# A nanobody against a Bacteroidota/Chlorobiota acyl-CoA thioesterase

Target acyl-CoA thioesterase: MLKHVSKVRVRYADTDQMKVVYHGRYFEYFEQARGDMLRGLGLPYAEIERQGVLIVVIEAFAKYKKSLTYDDLLEIETTVREAPVAKIRIEYRVFREGDPDPFVEGYTVHSFLNAATGRPTRAPAQLIQLIEEALNVPGQRRA

Starting nanobody, numbered sequentially along the chain: QVQLQESGGGLVQPGGSLRLSCAASGTGGLGDTMGWYRQAPGKERELVASITNAGIEVYAESVEGRFTISRDNVKNTLYLQMNSLKPEDTAMYYCRDENRKSWGQGTQVTVSS

This is the structural model for those sequences.
Amino acid sequence: MLKHVSKVRVRYADTDQMKVVYHGRYFEYFEQARGDMLRGLGLPYAEIERQGVLIVVIEAFAKYKKSLTYDDLLEIETTVREAPVAKIRIEYRVFREGDPDPFVEGYTVHSFLNAATGRPTRAPAQLIQLIEEALNVPGQRRA
Amino acid sequence: QVQLQESGGGLVQPGGSLRLSCAASGTGGLGDTMGWYRQAPGKERELVASITNAGIEVYAESVEGRFTISRDNVKNTLYLQMNSLKPEDTAMYYCRDENRKSWGQGTQVTVSS
């Protein structure tokens, strides 16, 4: 499987009246983490959109195990297990730096739309290739 | 011109932990993509994990959730944290610089009760 870790500092504005991160904010953290992962793969969101493809969230899930608060440093682990065809599933685990147990776990599922027509399309070929190349580790292929 | 030297192998009981290190010496330090491979007796060498400078990590299914790869570009050292070790993890472990196609000498990991 393919994995990436993003770091996020919880801001005061992310917290609610109970002095903890508002549960809805975690979907924004997921978005930041998958954006960072795509950038790490060499194909940021903006480039995919320039190529005429939109990535649309069709499912989002979060399970809240423990609360995080202002000024916590988060490590957000994104996981992709397979290259997309019509959809991509991305899994998330949110840790507080230095704590081995996850505070929040979740996933998102995305479809791809043709930006000009609004109709469903396959994942961009470049995205498929980049994920497949990452999952097919160098050194196991014949030279 | 890079030389890779693994260390940290040894004998450990099932459920134990080990941390492997791979020190890179010579020109240029760690490559952009670094990997850990393993080879058990009579088996082909297989990828365990890899990491890029951009932070993309890849793991074999057999080690998911138990092993963590990391790199320190200041110390030019690649790491493999191995937790919840099983007898099937017994192998010679090799560090590889994927860009330079260079291998280390290997370090033996033996998981036995």
């Amino acid at each position: 499987m393919l994995k990436h870790v993003s770091k996020v500092r919880v801001r005061y504005a992310d917290t609610d009246q109970m002095k903890v991160v508002y549960h809805g904010r975690y979907f924004e953290y997921f978005e930041q983490a998958r954006g960072d992962m795509l950038r790490g793969l060499g194909l940021p969101y903006a480039e995919i959109e320039r190529q005429g493809v939109l990535i649309v969230v069709i499912e989002a899930f979060a399970k809240y195990k423990k609360s995080l608060t202002y000024d916590d440093l988060l490590e957000i682990e994104t996981t992709v297990r397979e290259a997309p065809v019509a959809k991509i599933r991305i899994e998330y685990r949110v840790f507080r730096e230095g704590d081995p147990d996850p505070f929040v776990e979740g996933y998102t599922v995305h479809s791809f739309l043709n930006a000009a027509t609004g109709r469903p399309t396959r994942a961009p070929a470049q995205l498929i290739q980049l994920i497949e190349e990452a999952l097919n580790v160098p050194g196991q292929r014949r030279a | 011109q890079v030389q890779l030297q693994e260390s940290g192998g040894g004998l450990v009981q099932p459920g134990g932990s080990l941390r492997l290190s791979c020190a890179a010496s010579g020109t240029g330090g760690l490559g952009d993509t670094m990997g850990w491979y393993r080879q058990a007796p009579g088996k082909e060498r297989e990828l365990v994990a890899s990491i890029t400078n951009a932070g993309i990590e890849v793991y074999a299914e057999s080690v998911e959730g138990r092993f963590t790869i990391s790199r320190d570009n200041v110390k030019n050292t690649l790491y493999l944290q191995m937790n919840s070790l099983k007898p099937e993890d017994t192998a010679m472990y090799y560090c590889r610089d994927e860009n330079r196609k260079s291998w280390g000498q290997g370090t033996q990991v033996t998981v036995s009760s």

All structures and binding outcomes described here were computed, not measured.

## Ile56Trp

Ile56, in the binder's CDR2, packed against Leu2 and His4 on a target strand and Gly40 and Leu41 on a target helix. Given Ile56Trp, the binder was predicted to bind far worse, and the starting design was kept. No reliable complex emerged. The rigid indole was probably too large for the space between strand and helix.

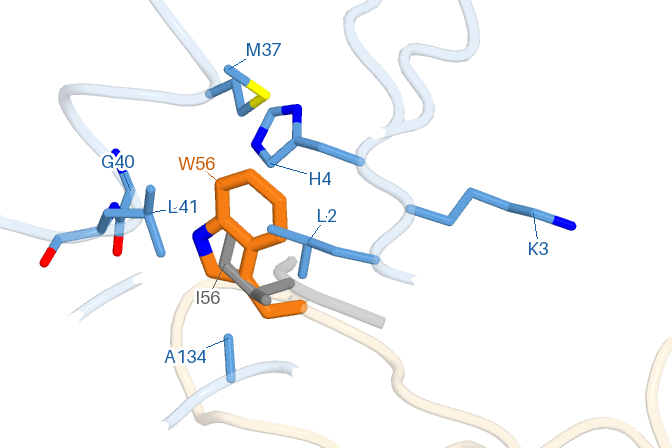
Ile56Trp with target Leu2, His4, Gly40 and Leu41, showing the old side chain in gray, the new in orange and target residues in blue. The close-ups each come from a single predicted structure, whose polar contacts are dashed; some don't hold up in repeat predictions, and the text doesn't count them.

## Ala54Val

Binder Ala54, also in CDR2, lay against target Gly40 and made a backbone hydrogen bond to target His4. Ala54Val severely undermined the computed interaction, leaving no convincing binding mode. Glycine lets a neighbor approach the helix backbone closely, so there may have been no room for a branched side chain.

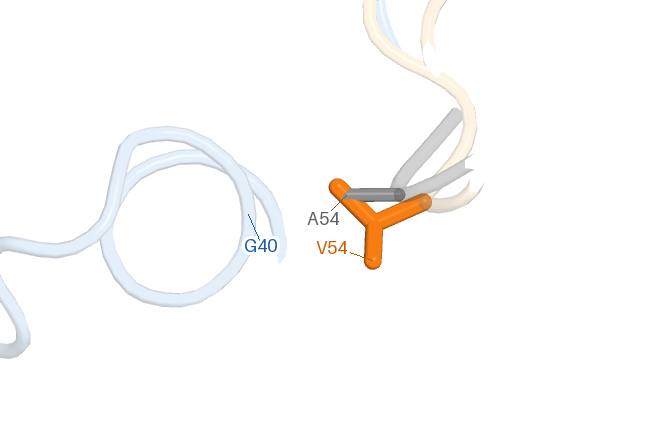
Ala54Val beside target Gly40.

## Ile56Tyr

Ile56Tyr put a phenol in place of the binder side chain spanning target Leu2, His4, Gly40 and Leu41. On prediction, it seemed to hurt binding greatly. The binder could not be placed with confidence, suggesting that even a single ring fitted this site poorly.

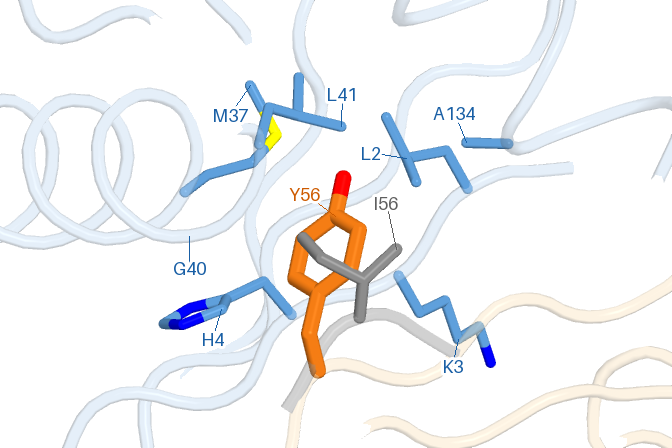
Ile56Tyr among target Leu2, His4, Gly40 and Leu41.

## Ser50Ile

Ser50, in the binder's CDR2, only grazed Val137 in a target loop. With Ser50Ile, the binder was expected to bind much less avidly, and its position became uncertain. Losing so faint a contact hardly explained this, although the added bulk may have displaced neighboring binder residues.

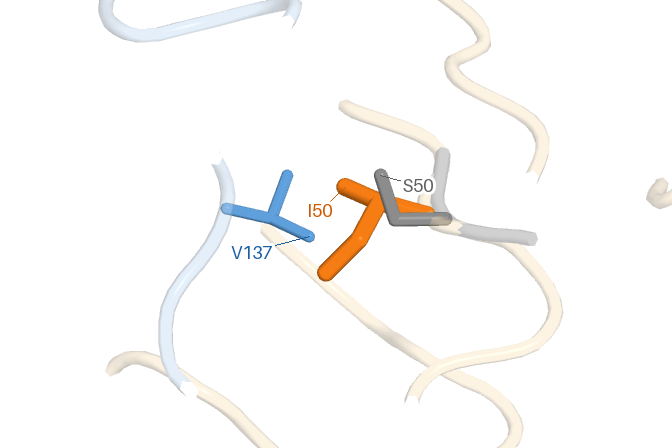
Ser50Ile near target Val137.

## Gly55Gln

Binder Gly55, in CDR2, skirted Lys3, His4 and Val5 of the target strand. Given Gly55Gln, the binder was predicted to bind worse, so the starting design remained the best so far. Glutamine brushed the same residues and gained no firm contact. Glycine permits backbone angles that strain other residues, and the loop may have needed that freedom.

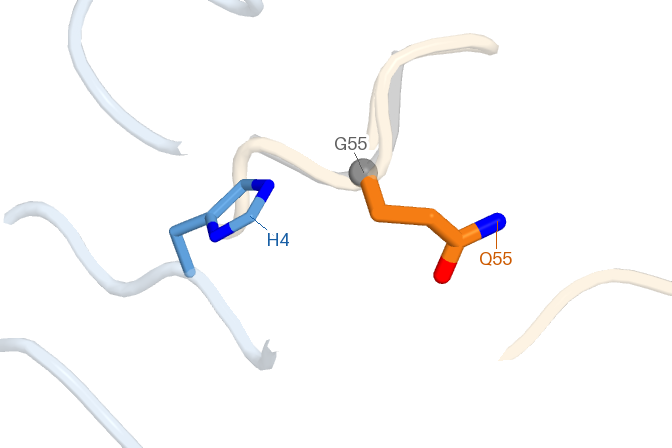
Gly55Gln beside target His4.

## Tyr59His

Binder Tyr59, in CDR2, formed a backbone-to-backbone hydrogen bond with target Met1 and packed on Met1 and Lys3. Tyr59His reinforced the modelled interaction, and this variant became the best design so far. Histidine kept the same bond and packing partners, so the contacts did not explain the gain. A smaller, more polar ring evidently could serve at this end of the strand.

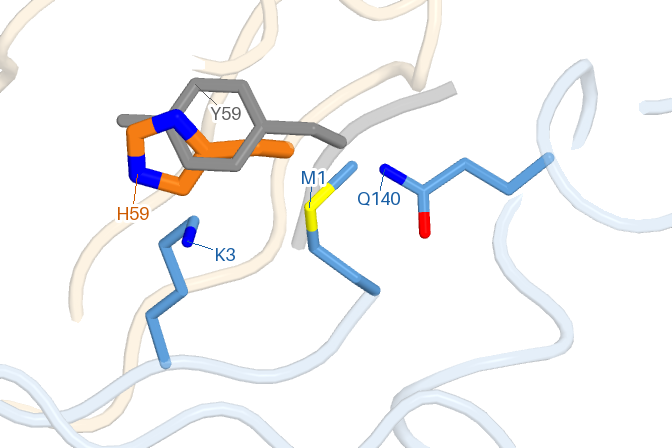
Tyr59His with target Met1, Lys3 and Gln140.

## Ala54Leu, Ile56Trp, Val58Thr and His59Arg

This variant combined Ala54Leu, Ile56Trp, Val58Thr and His59Arg in CDR2. The original residues had touched, respectively, target Gly40, the site between strand and helix, Ala134 on another helix, and Met1 and Lys3. The combination seemed to hurt predicted binding badly and was dropped. No dependable complex was obtained. Ile56Trp had been very damaging alone and might have sufficed, but the individual effects could not be separated.

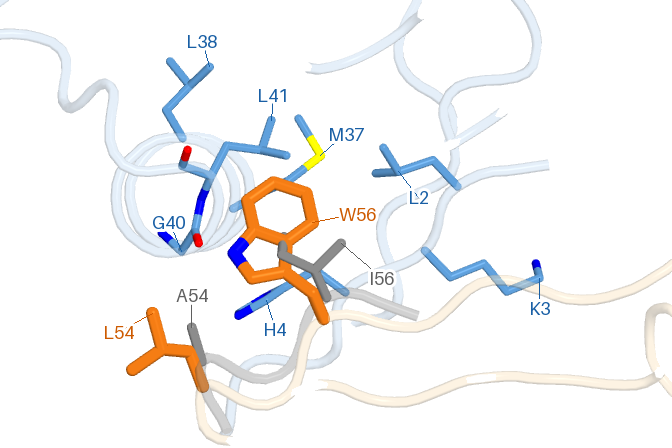
Ile56Trp and Ala54Leu laid onto the earlier design's pose, with target Leu2, His4, Gly40 and Leu41.

## Gly55Arg, Ile56Leu, Glu57Asp and Val58Ser

Gly55Arg, Ile56Leu, Glu57Asp and Val58Ser rewrote the middle of CDR2. Besides the contacts of its neighbors with the target strand and helices, this stretch held Glu57, which paired its backbone with that of target Lys3 and packed against it. With these mutations, the binder was expected to bind far less avidly, and no clear binding mode remained. Isoleucine and valine favor extended backbones, so replacing both while also removing the glycine may have disrupted the pairing.

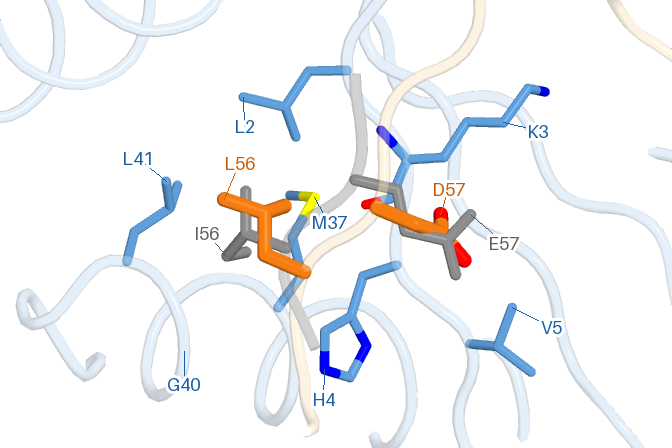
Ile56Leu and Glu57Asp laid onto the earlier design's pose, with target Leu2 through Val5, Gly40 and Leu41.

## Ala54Phe, Ile56Thr, Glu57Asp and His59Trp

Ala54Phe, Ile56Thr, Glu57Asp and His59Trp altered binder residues that lay against target Met1 through His4, Gly40 and Leu41. Given this set, the binder was predicted to bind much worse, and it found no reliable placement. Crowding at Gly40 and reduced hydrophobic packing at position 56 were both plausible causes, though neither was isolated.

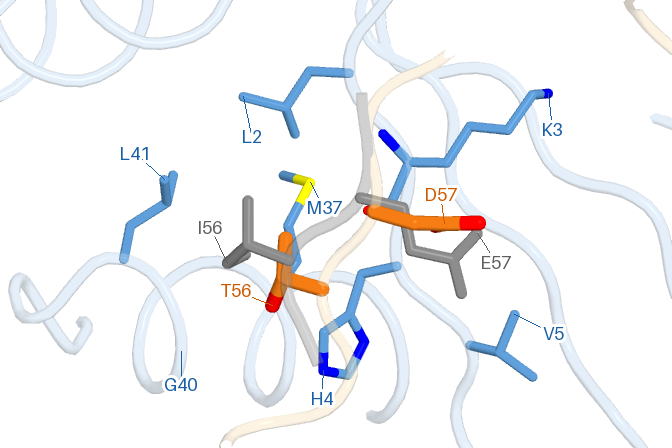
Ile56Thr and Glu57Asp laid onto the earlier design's pose, with target Lys3, His4, Gly40 and Leu41.

## Glu57Met

Glu57Met removed the negative charge from the binder residue paired with target Lys3. It undermined the computed interaction and was not kept. Met57 preserved the backbone bond and reached target His4, while binder Glu64, in the framework, gained a salt bridge to Lys3. However, binder His59 lost its hydrogen bond to Met1 and its packing on Met1 and Lys3. That loss probably outweighed the gains.

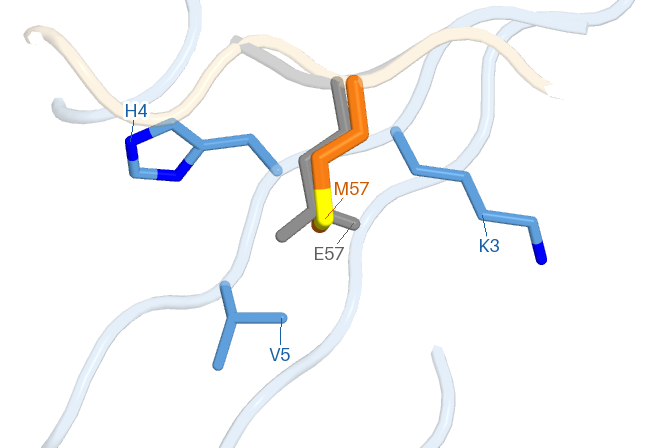
Glu57Met beside target Lys3, His4 and Val5.

## Gly55Gln with His59

Gly55Gln was next made in the His59 design, where binder Gly55 lightly touched target Lys3 and His4. Here it seemed to hurt predicted binding severely, and no trustworthy complex formed. The larger penalty was unexplained, but both results fitted a loop that relied on glycine.

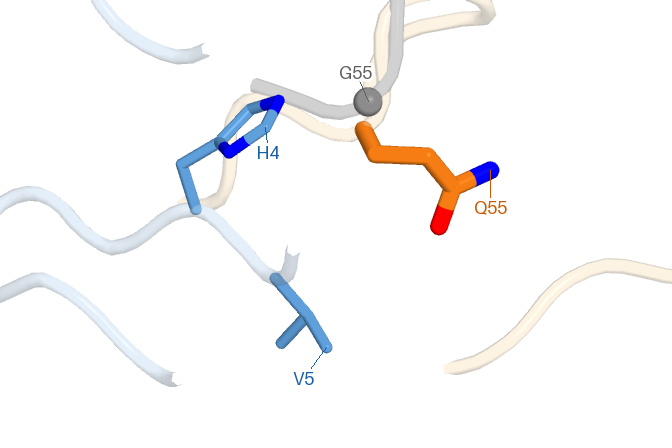
Gly55Gln near target His4 and Val5.

## Ile56Phe

Binder Ile56 still packed on target Leu2, His4, Gly40 and Leu41. With Ile56Phe, the binder was expected to bind far less avidly, and its placement was unresolved. Phenylalanine lacks the polar groups of tyrosine and tryptophan, so size and shape were the likelier common problem.

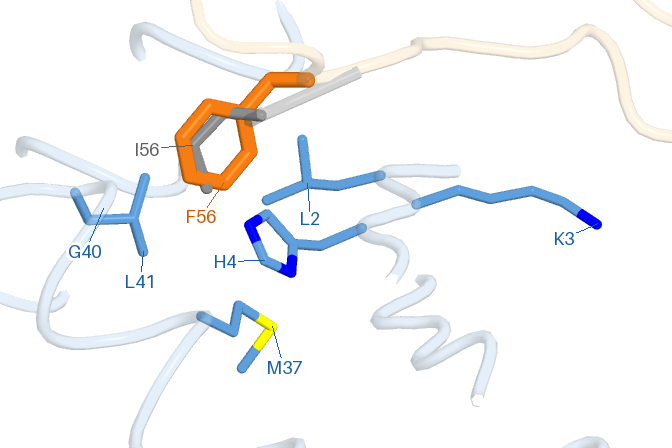
Ile56Phe among target Leu2, His4, Gly40 and Leu41.

## Ile56His, Glu57Asp, Val58Pro and His59Ser

Ile56His, Glu57Asp, Val58Pro and His59Ser replaced the binder segment that ran along target Met1 through His4 and also met Gly40, Leu41 and Ala134. Given these mutations, the binder was predicted to bind far worse, with no credible complex. Proline could have distorted the backbone between the hydrogen-bonded positions 57 and 59, but another ring at position 56 was also suspect.

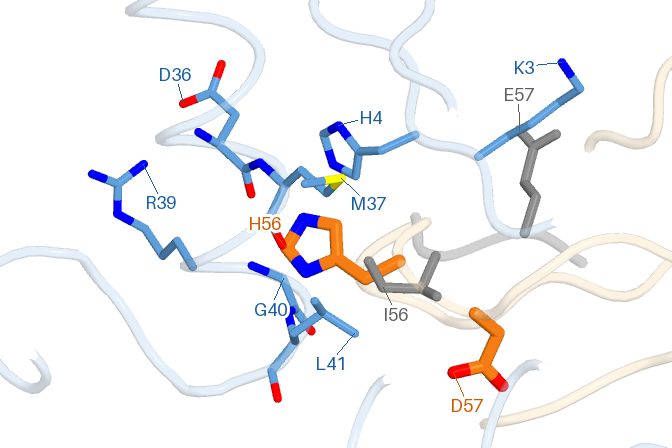
Ile56His and Glu57Asp laid onto the earlier design's pose, with target Lys3, His4, Gly40 and Leu41.

## Ile56Tyr with His59

Ile56Tyr was repeated in the His59 design, where isoleucine bridged the same target strand and helix. It greatly undermined the modelled interaction, and the binder again had no well-defined position. The poor fit of the ring appeared to hold with either residue at position 59.

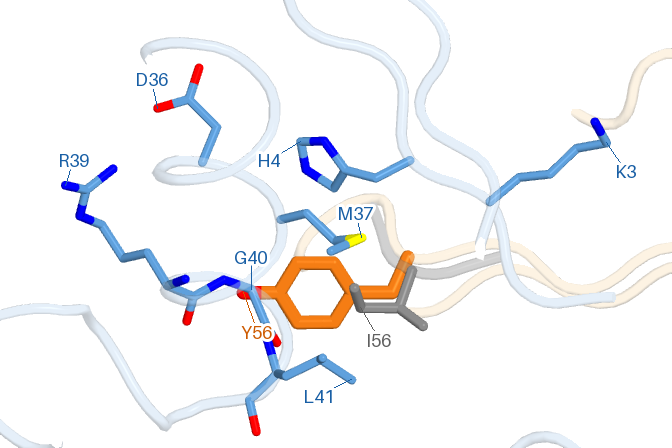
Ile56Tyr laid onto the earlier design's pose, with target His4, Met37, Gly40 and Leu41.

## Glu57Leu

Glu57Leu placed a branched hydrocarbon where the binder's glutamate had packed on target Lys3. It seemed to hurt predicted binding, and the Tyr59His variant remained the best design so far. Leu57 retained the backbone bond and packing with Lys3, but binder His59 no longer packed on Met1 or Lys3. Together with the methionine result, this suggested that His59 depended on Glu57 to stay seated.

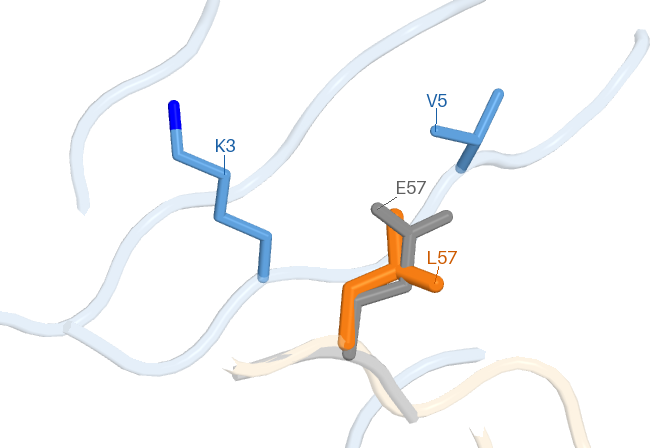
Glu57Leu with target Lys3 and Val5.

## Asn53Arg, Glu57Leu, His59Tyr and Arg96Lys

This variant carried Asn53Arg, Glu57Leu, His59Tyr and Arg96Lys. Binder Glu57 and His59 had engaged target Lys3 and Met1, whereas Asn53 in CDR2 and Arg96 in CDR3 had no persistent target contact. With these mutations, the binder was expected to bind more avidly, and all four were carried forward in the best design so far.

Leu57 and Tyr59 both made their backbone bonds, and Tyr59 packed on Met1 and Lys3. Binder Glu64 gained packing and a salt bridge with Lys3, while Arg53 and Lys96 made no steady contact. Tyrosine may have stayed seated beside a nonpolar residue 57 where histidine had not, but no single mutation could be credited.

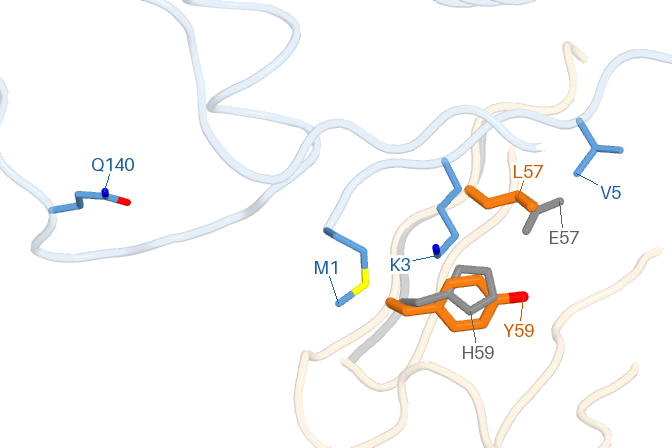
Glu57Leu and His59Tyr with target Met1, Lys3, Val5 and Gln140.

## Leu57Met

Binder Leu57 was hydrogen-bonded through its backbone to target Lys3 and packed against it. Given Leu57Met, the binder was predicted to bind better, and this became the best design so far. Methionine kept those contacts and added packing on target His4, probably because its flexible, unbranched chain reached farther. Unlike His59 in the earlier methionine variant, Tyr59 held its contacts, so the value of Met57 appeared to depend on its surroundings.

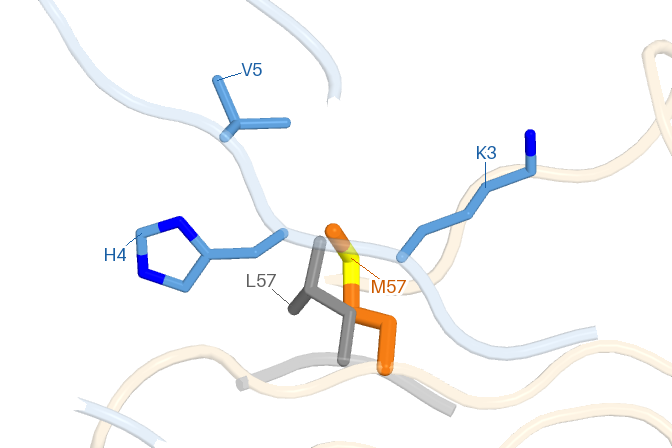
Leu57Met beside target Lys3, His4 and Val5.

## Glu98Asp

Glu98, in the binder's CDR3, made only glancing contact with target Val137. Glu98Asp left the computed interaction essentially undisturbed and was not adopted. Aspartate brushed target Arg141 instead, and trading one marginal contact for another apparently mattered little.

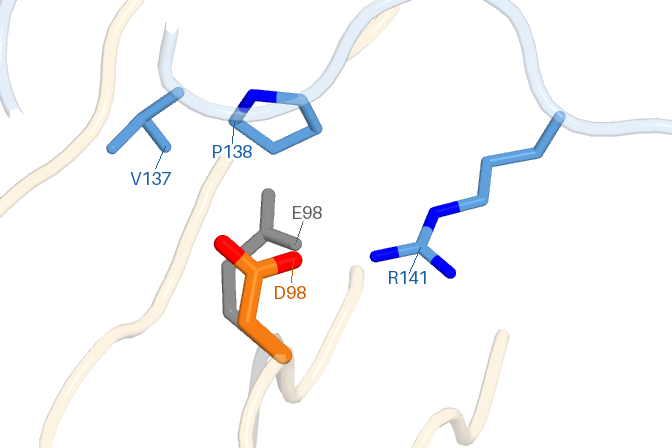
Glu98Asp near target Val137, Pro138 and Arg141.

## The resulting design

The best design overall came from the Leu57Met variant: QVQLQESGGGLVQPGGSLRLSCAASGTGGLGDTMGWYRQAPGKERELVASITRAGIMVYAESVEGRFTISRDNVKNTLYLQMNSLKPEDTAMYYCKDENRKSWGQGTQVTVSS

It differed from the start by Asn53Arg, Glu57Met and Arg96Lys, position 59 having returned to tyrosine. Its predicted binding was far better than that of the starting design, and its interface was modelled with moderate confidence.

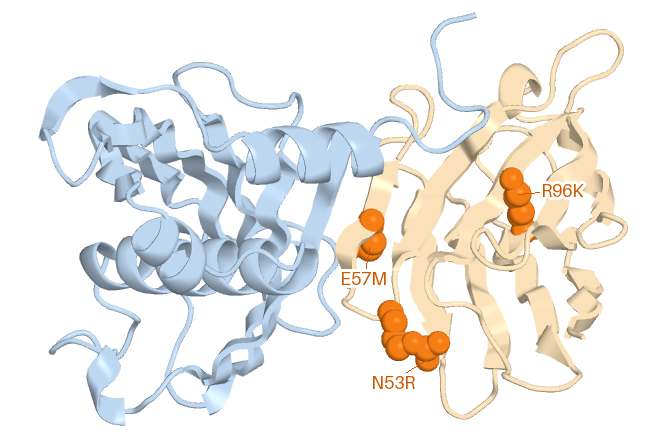
The whole final complex, with the target in pale blue, the binder in pale orange and side chains that differ from the start as orange spheres.

## What the target wanted from a binder

The predictions favored a CDR2 lying along the target's first strand, with the backbones of binder residues 57 and 59 bonded to target Lys3 and Met1. Methionine at 57 with tyrosine at 59 did best, in a design that also carried Arg53 and Lys96. Histidine at 59 was favored alongside Glu57 but lost contacts beside methionine or leucine, so these positions were best chosen together.

The models also favored a compact, branched hydrophobe, isoleucine, at binder position 56 between target Leu2, His4, Gly40 and Leu41, with a small alanine at 54 and glycine at 55. Binder Val58 and framework Leu47 supplied nonpolar contacts with target Ala134 and Val137, and the acidic Glu64 paired with target Lys3 and Arg81, although none of these was tested alone.

The predictions argued against aromatic rings at 56, added bulk at 50, 54 or 55, and wholesale rewriting of residues 54 to 59.